Client: My target is a helix-turn-helix conjugative transposon-like domain-containing protein from Eubacteriales, possibly just one domain of it. What surface does my nanobody cover?

Target: MVPEIYQGIVAYQSGDSTAAWTLVQKFTPLLKHYAFILHREDGFEDLQCYFLSLLKTLSLERLSSTSDGAIIKYIAISMHIFVFSLQTSFFRLWLDIIEGGFRL

Starting nanobody: QVQLQESGGGLVQPGGSLRLSCAASGSTSDMINVGWYRQAPGKQRELVAAIIALDRTVYADSVKGRFTISRDNAKNTVYLQMNSLKPEDTAVYYCTALILEDLEWYWGQGTQVTVSS

Predicted structure:
Amino acid sequence: MVPEIYQGIVAYQSGDSTAAWTLVQKFTPLLKHYAFILHREDGFEDLQCYFLSLLKTLSLERLSSTSDGAIIKYIAISMHIFVFSLQTSFFRLWLDIIEGGFRL
Amino acid sequence: QVQLQESGGGLVQPGGSLRLSCAASGSTSDMINVGWYRQAPGKQRELVAAIIALDRTVYADSVKGRFTISRDNAKNTVYLQMNSLKPEDTAVYYCTALILEDLEWYWGQGTQVTVSS
Repeated sequence: MVPEIYQGIVAYQSGDSTAAWTLVQKFTPLLKHYAFILHREDGFEDLQCYFLSLLKTLSLERLSSTSDGAIIKYIAISMHIFVFSLQTSFFRLWLDIIEGGFRL
Repeated sequence: QVQLQESGGGLVQPGGSLRLSCAASGSTSDMINVGWYRQAPGKQRELVAAIIALDRTVYADSVKGRFTISRDNAKNTVYLQMNSLKPEDTAVYYCTALILEDLEWYWGQGTQVTVSS
């Protein structure tokens, strides 16, 4: 049986735009968690954009497991690295000072 | 407390048009993501149209070209313009939205759309 999240990502990569909606709904708790940590104007919107870009470009054939749990873990790790990099980036800090906010 | 209210449903002949509205009350905060679902008797609820991240629109294949979702930020209201309606569009239409203030999903009570000759 092909996992539900895997199937959703395949559909999204194949051009089914409604898959984007379904995936965002499923991952809202994760996105909300990192929006809280990022604590920036438009933070949730930026995280949604990054999330959808990540899923669009994800190389499913490189995954060692396509179980929903494995994919969730991969996404969570990728989101964590993204948020941490933004918070500690010299470029991000510089943009925050100059523009009063940062957008992806 | 946030509440979503749909309006604009009714009875219309095949080929006709309706415009549904979804308005949030109890919050002045934006609906970041908003979607329209429909459910016909005896069928599973299905996504019809949505806006993601305030401006990315998506449509089910069955309504593409006939339905248009749009947003009026000043009124904190989202619309579903339904043109060229068919009997198979008959359903209860529900609005759902993610509210920026609390990042929680809310659902409306639904509005009936009936397309019959």

Consultant: It covers a mostly helical surface. One stretch runs from the target's Y12 through W21 and Q25 to K32, and another includes F44, E45 and Q48. All three CDRs make contact, as do the nanobody's framework residues Y37 and L47. Numbering is sequential along each chain, with no antibody scheme. The structures and every gain or loss in binding are computed predictions, unconfirmed by measurement.

Client: Each mutation goes into the nanobody, on the best design so far. What does A53→F do?

Consultant: That mutant is far less likely to bind, by the model. A53 in CDR2 only grazes the target's Q48, and with phenylalanine there the nanobody has no reliable placement. A bulky ring probably doesn't fit so close to the helix.

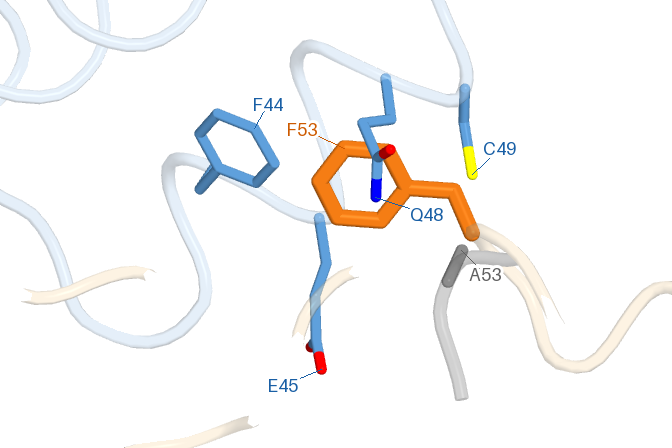
A53→F laid onto the earlier pose near the target's F44, E45, Q48 and C49, with the old side chain gray, the new one orange and target residues blue. Only one of the repeated predictions is pictured each time, with dashes for its possible hydrogen bonds; the discussion ignores those that don't recur across predictions.

Client: And N33→D, in CDR1?

Consultant: It is a much poorer predicted binder. N33 rests against the target's W21 and hydrogen bonds to Q48, whereas the mutant has no dependable binding mode. Aspartate is nearly the same shape, so the likely trouble is its charge or the loss of the amide's hydrogen bond donor.

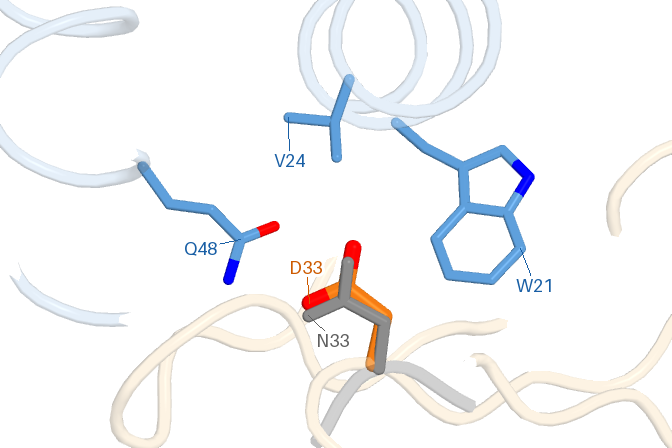
N33→D laid onto the earlier pose, beside the target's W21, V24 and Q48.

Client: What about N33→Q/I52→L?

Consultant: Expect a far weaker binder. I52 in CDR2 lies against the target's A20 and W21, so both mutations border the same tryptophan. One lengthens the amide and the other moves a branch point, and the complex becomes uncertain. The fit may be tight here, but I can't assign the loss to either mutation.

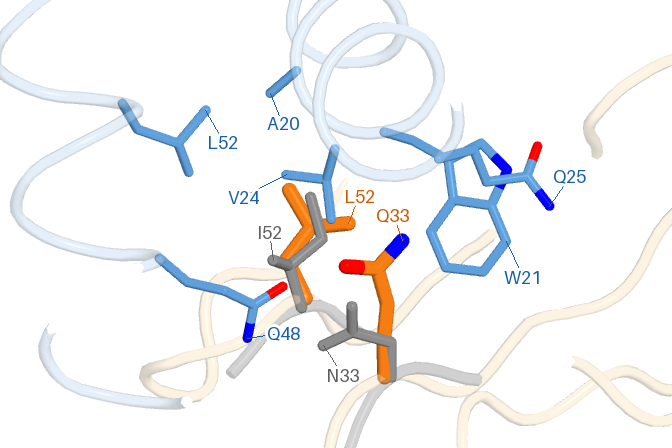
N33→Q/I52→L laid onto the earlier pose, among target residues including A20, W21 and Q48.

Client: How does L103→Q/E104→D fare in CDR3?

Consultant: Predicted binding falls sharply. The nanobody's L103 leans on the target's K32 and F44, and E104 forms a salt bridge with K32. The mutant lacks a trustworthy pose. Glutamine makes a greasy contact polar and aspartate shortens the acid's reach, so either could be responsible.

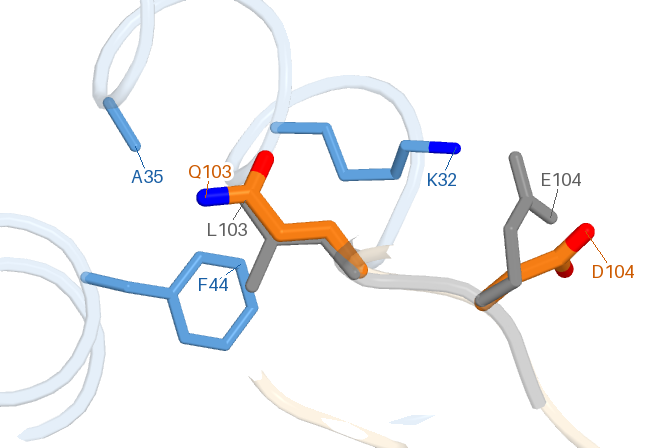
L103→Q/E104→D beside the target's K32, A35 and F44.

Client: Suppose the pair is N33→D/E104→R?

Consultant: By the model, binding becomes far less likely, and no clear complex emerges. Arginine puts a positive charge where the glutamate pairs with the target's K32, which should repel. But N33→D is very damaging alone, so this says little about position 104.

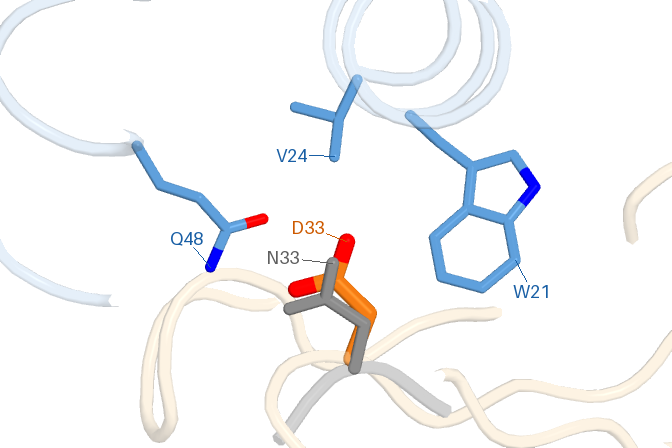
The N33→D mutation of this pair, laid onto the earlier pose near the target's W21, V24 and Q48.

Client: What happens with D102→L?

Consultant: It is about equally likely to bind, by the model, so the starting design stays. Aspartate and leucine at this CDR3 position both merely brush the target's K32. The negative charge seems dispensable, and the hydrophobic replacement finds nothing substantial to grip.

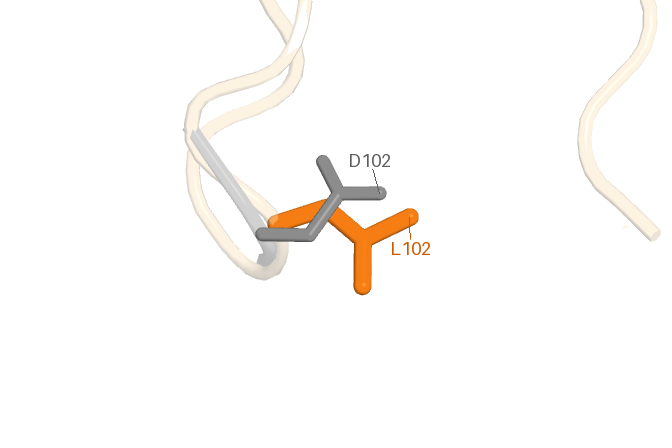
D102→L, with no target residue close enough to be drawn.

Client: And I32→L/D102→G?

Consultant: This one is expected to bind much more weakly. I32 in CDR1 sits against the target's F44, while D102 is peripheral, and with both changed the docking is unresolved. Leucine could meet the ring differently, or glycine could loosen CDR3. This mutant alone can't separate the two.

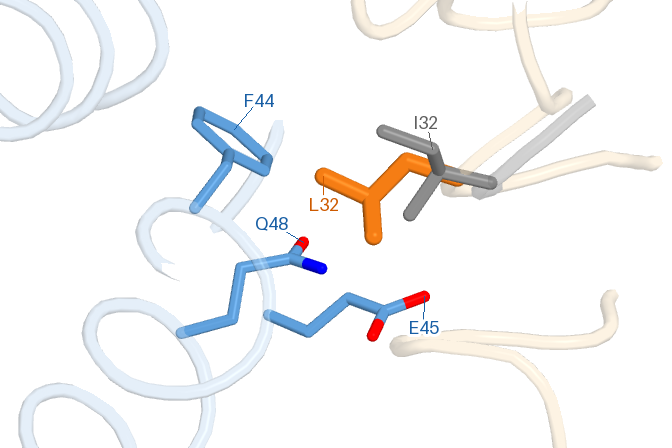
The I32→L mutation of this pair, laid onto the earlier pose by the target's F44, E45 and Q48.

Client: What does V34→R do in CDR1?

Consultant: It makes a far poorer predicted binder. V34 has only a glancing contact with the target's W21, yet the arginine mutant finds no settled position. This residue usually points into a nanobody's core, so a long, charged side chain may disturb the support for CDR1.

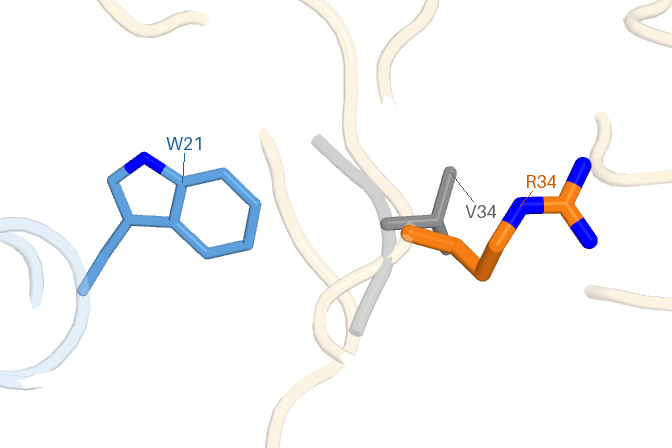
V34→R laid onto the earlier pose, near the target's W21.

Client: What about D102→G by itself?

Consultant: The model makes it much less likely to bind, with no convincing pose. Losing a faint contact with the target's K32 doesn't explain that, especially as leucine is tolerated here. I infer that glycine makes CDR3 too flexible. It also means the previous double mutant is no evidence against I32→L.

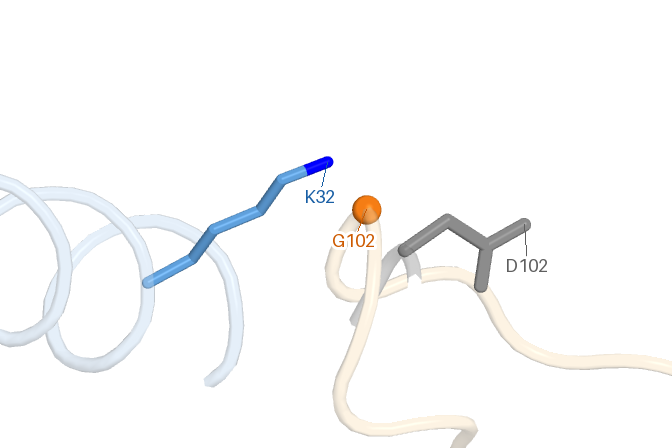
D102→G laid onto the earlier pose, near the target's K32.

Client: And N33→S?

Consultant: A much weaker binder is expected, again without a reliable arrangement on the target. Serine is polar but may be too short to reach the target's Q48 and lie against W21 as asparagine does. Together with the aspartate result, this suggests the site needs both asparagine's size and its neutral amide.

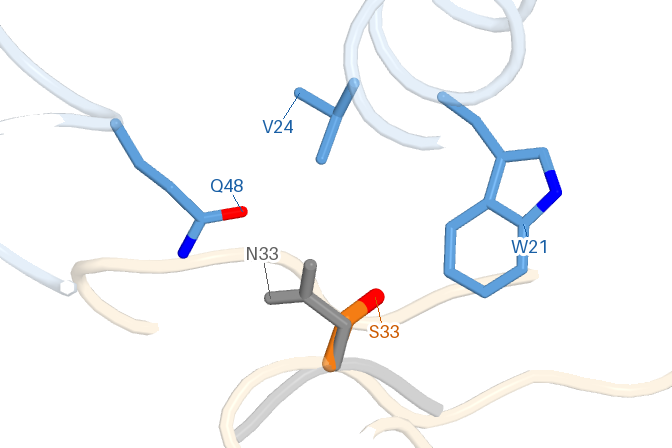
N33→S laid onto the earlier pose, beside the target's W21, V24 and Q48.

Client: How does L54→R/E101→G come out?

Consultant: It is a far better predicted binder and becomes the best design so far. In CDR2, L54 simply rests on the target's E45. R54 keeps that contact and adds a backbone hydrogen bond to E45, packing against C49 and a salt bridge with D46. Nearby, the nanobody's A53 settles onto Q48, while its N33 stops packing against W21.

Position 101 in CDR3 has no lasting target contact before or after. Arginine's fit to an acidic patch is the plausible explanation, but neither mutation appears alone, and glycine could help through loop shape. Both carry forward.

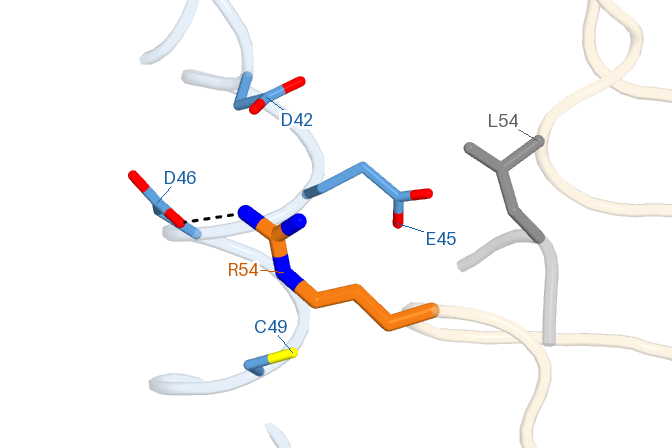
L54→R beside the target's D42, E45, D46 and C49, with the old binder laid onto the new pose.

Client: On that design, what does Y59→E do?

Consultant: Predicted binding is essentially unchanged, and the mutation isn't kept. Either side chain at this CDR2 position only skims the target's S17 and T18. It seems too far out for the swap from aromatic to acidic to matter.

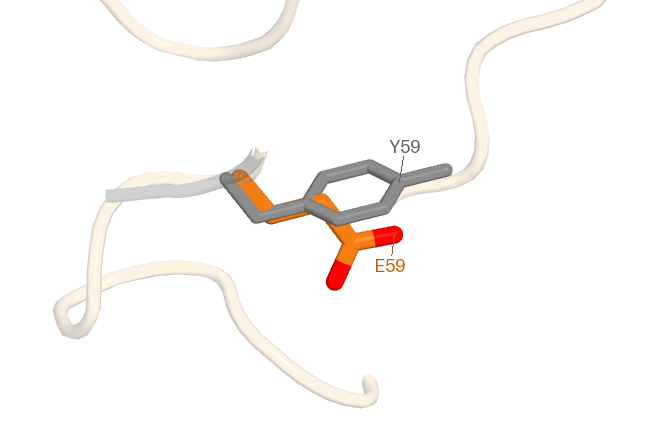
Y59→E, with no target residue near enough to be shown.

Client: And V34→N?

Consultant: It is neither a better nor a poorer predicted binder, so valine stays. Asparagine keeps the same marginal contact with the target's W21. Set beside the arginine result on the starting design, this suggests the position accepts polarity more readily than length or charge.

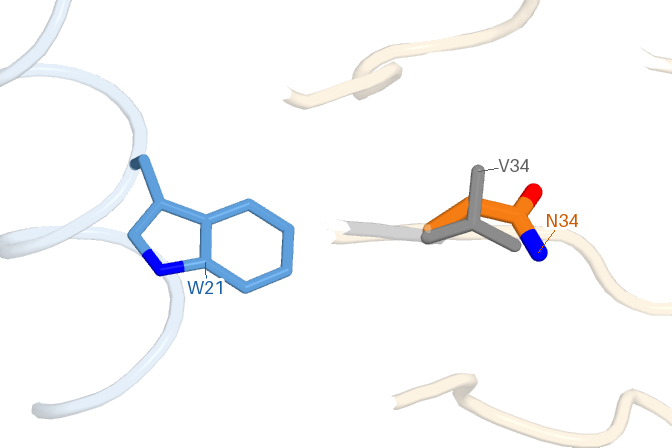
V34→N near the target's W21.

Client: What about its neighbour, G35→H?

Consultant: That mutant is expected to be a far weaker binder. G35 in CDR1 lies at the edge of contact with the target's W21, and histidine leaves the complex ill defined. Having no side chain, glycine probably leaves room for the tryptophan, which a second ring would crowd.

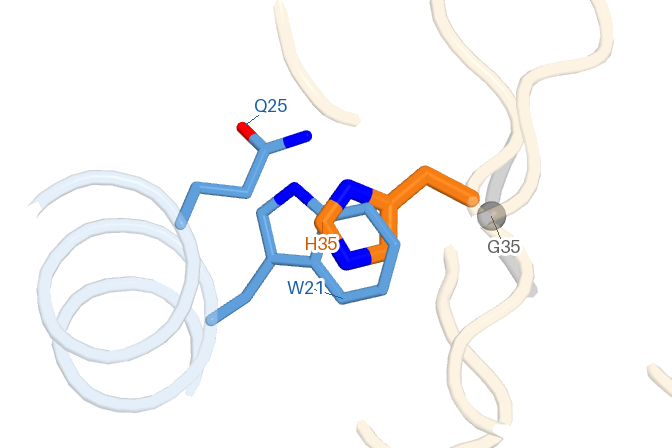
G35→H laid onto the earlier pose, by the target's W21 and Q25.

Client: How does N33→D/R56→N do?

Consultant: It is much less likely to bind, by the model. In the best design so far, N33 hydrogen bonds to the target's Q48, and R56 in CDR2 to its Y12. The mutant has no credible pose. Asparagine may fall short of Y12, but N33→D alone is a large setback on the starting design and could account for everything.

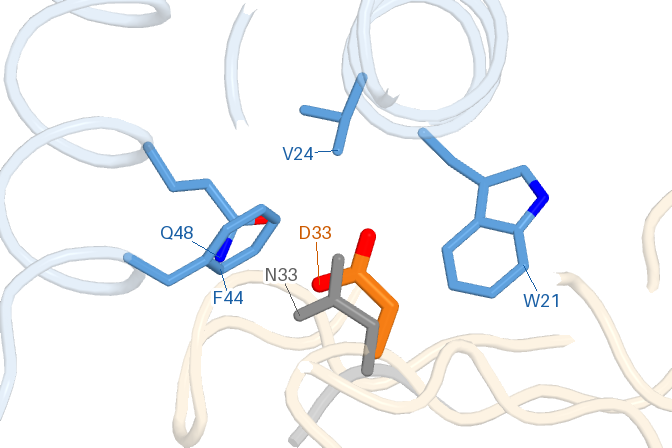
The N33→D mutation of this pair, laid onto the earlier pose near the target's W21, V24, F44 and Q48.

Client: And V58→S/L98→E?

Consultant: The prediction is a much poorer binder, whose placement is in doubt. V58 in CDR2 covers the target's S17 and T18, and L98 in CDR3 presses on F44. Serine offers less surface, and glutamate brings a charge to an aromatic face. Both plausibly cost packing, though their shares are unknown.

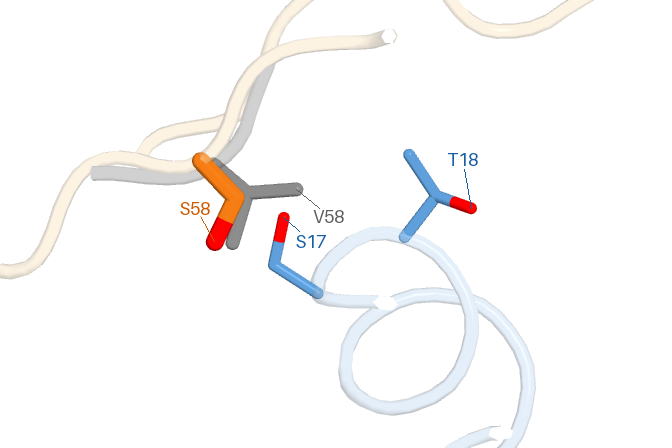
The V58→S mutation of this pair, laid onto the earlier pose beside the target's S17 and T18.

Client: What does A53→G do?

Consultant: It is expected to be a stronger binder, and it is kept. A53 packs against the target's Q48, whereas glycine only lightly meets E45 and Q48. Around it, the nanobody's I52 now reaches Q48, R56 lies against L52, and N33 regains its contact with W21. R54 gives up its packing on E45 and its salt bridge with D46.

Removing the methyl group may let CDR2 settle more snugly, which fits phenylalanine's poor showing here. The gain also suggests that the D46 salt bridge isn't essential.

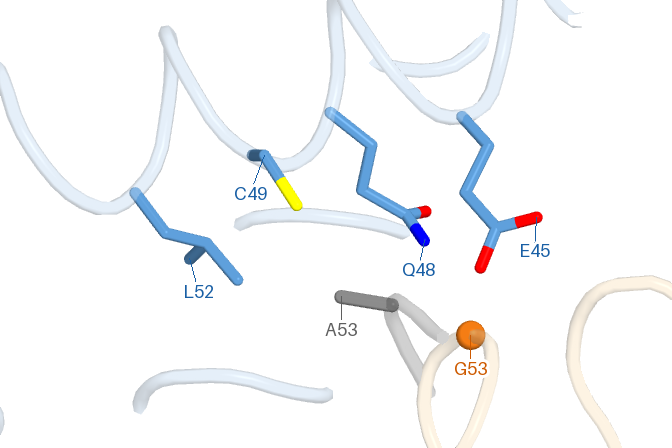
A53→G beside the target's E45, Q48, C49 and L52.

Client: Which design is best overall?

Consultant: The one carrying A53→G/L54→R/E101→G. It is a far better predicted binder than the start, and its interface is modelled with confidence.

Final nanobody: QVQLQESGGGLVQPGGSLRLSCAASGSTSDMINVGWYRQAPGKQRELVAAIIGRDRTVYADSVKGRFTISRDNAKNTVYLQMNSLKPEDTAVYYCTALILGDLEWYWGQGTQVTVSS

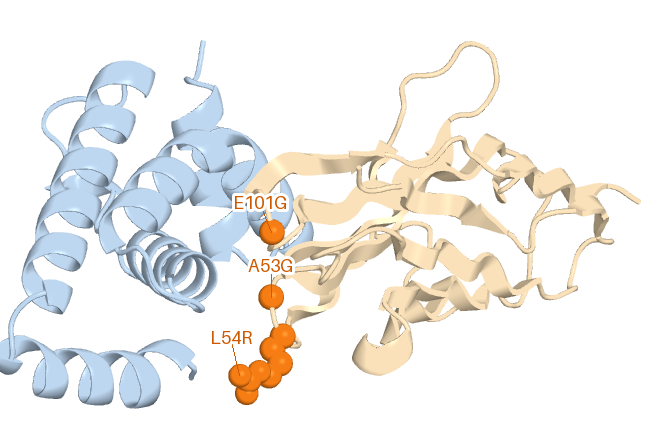
The whole final complex, with the target pale blue, the binder pale orange and the side chains that differ from the start as orange spheres.

Client: So what does this target want from a binder?

Consultant: The predictions favor a close-fitting pocket for the target's W21, lined by the nanobody's N33, Y37, L47, A50, I52, T96 and W105, with G35 apparently leaving space. Y37 also hydrogen bonds to the target's W21 and Q25, and W105 to its T28. Much of that lining is never varied, so its importance is inferred from contacts. Asparagine is the favored residue at 33, where it bonds to the target's Q48.

The target's F44 is covered by hydrophobic side chains at nanobody positions 32, 98 and 103, its S17 and T18 by V58, and its K32 pairs with E104. The evidence for these comes from contacts and combined mutations. In CDR2, the predictions favor glycine at 53 and, in company with G101, arginine at 54, which holds a backbone hydrogen bond to the target's E45.

Nanobody position 59 tolerates glutamate, 34 asparagine and 102 leucine, all without predicted gain. The predictions argue against bulky rings at 35 and 53, arginine at 34, aspartate or serine at 33, and glycine at 102.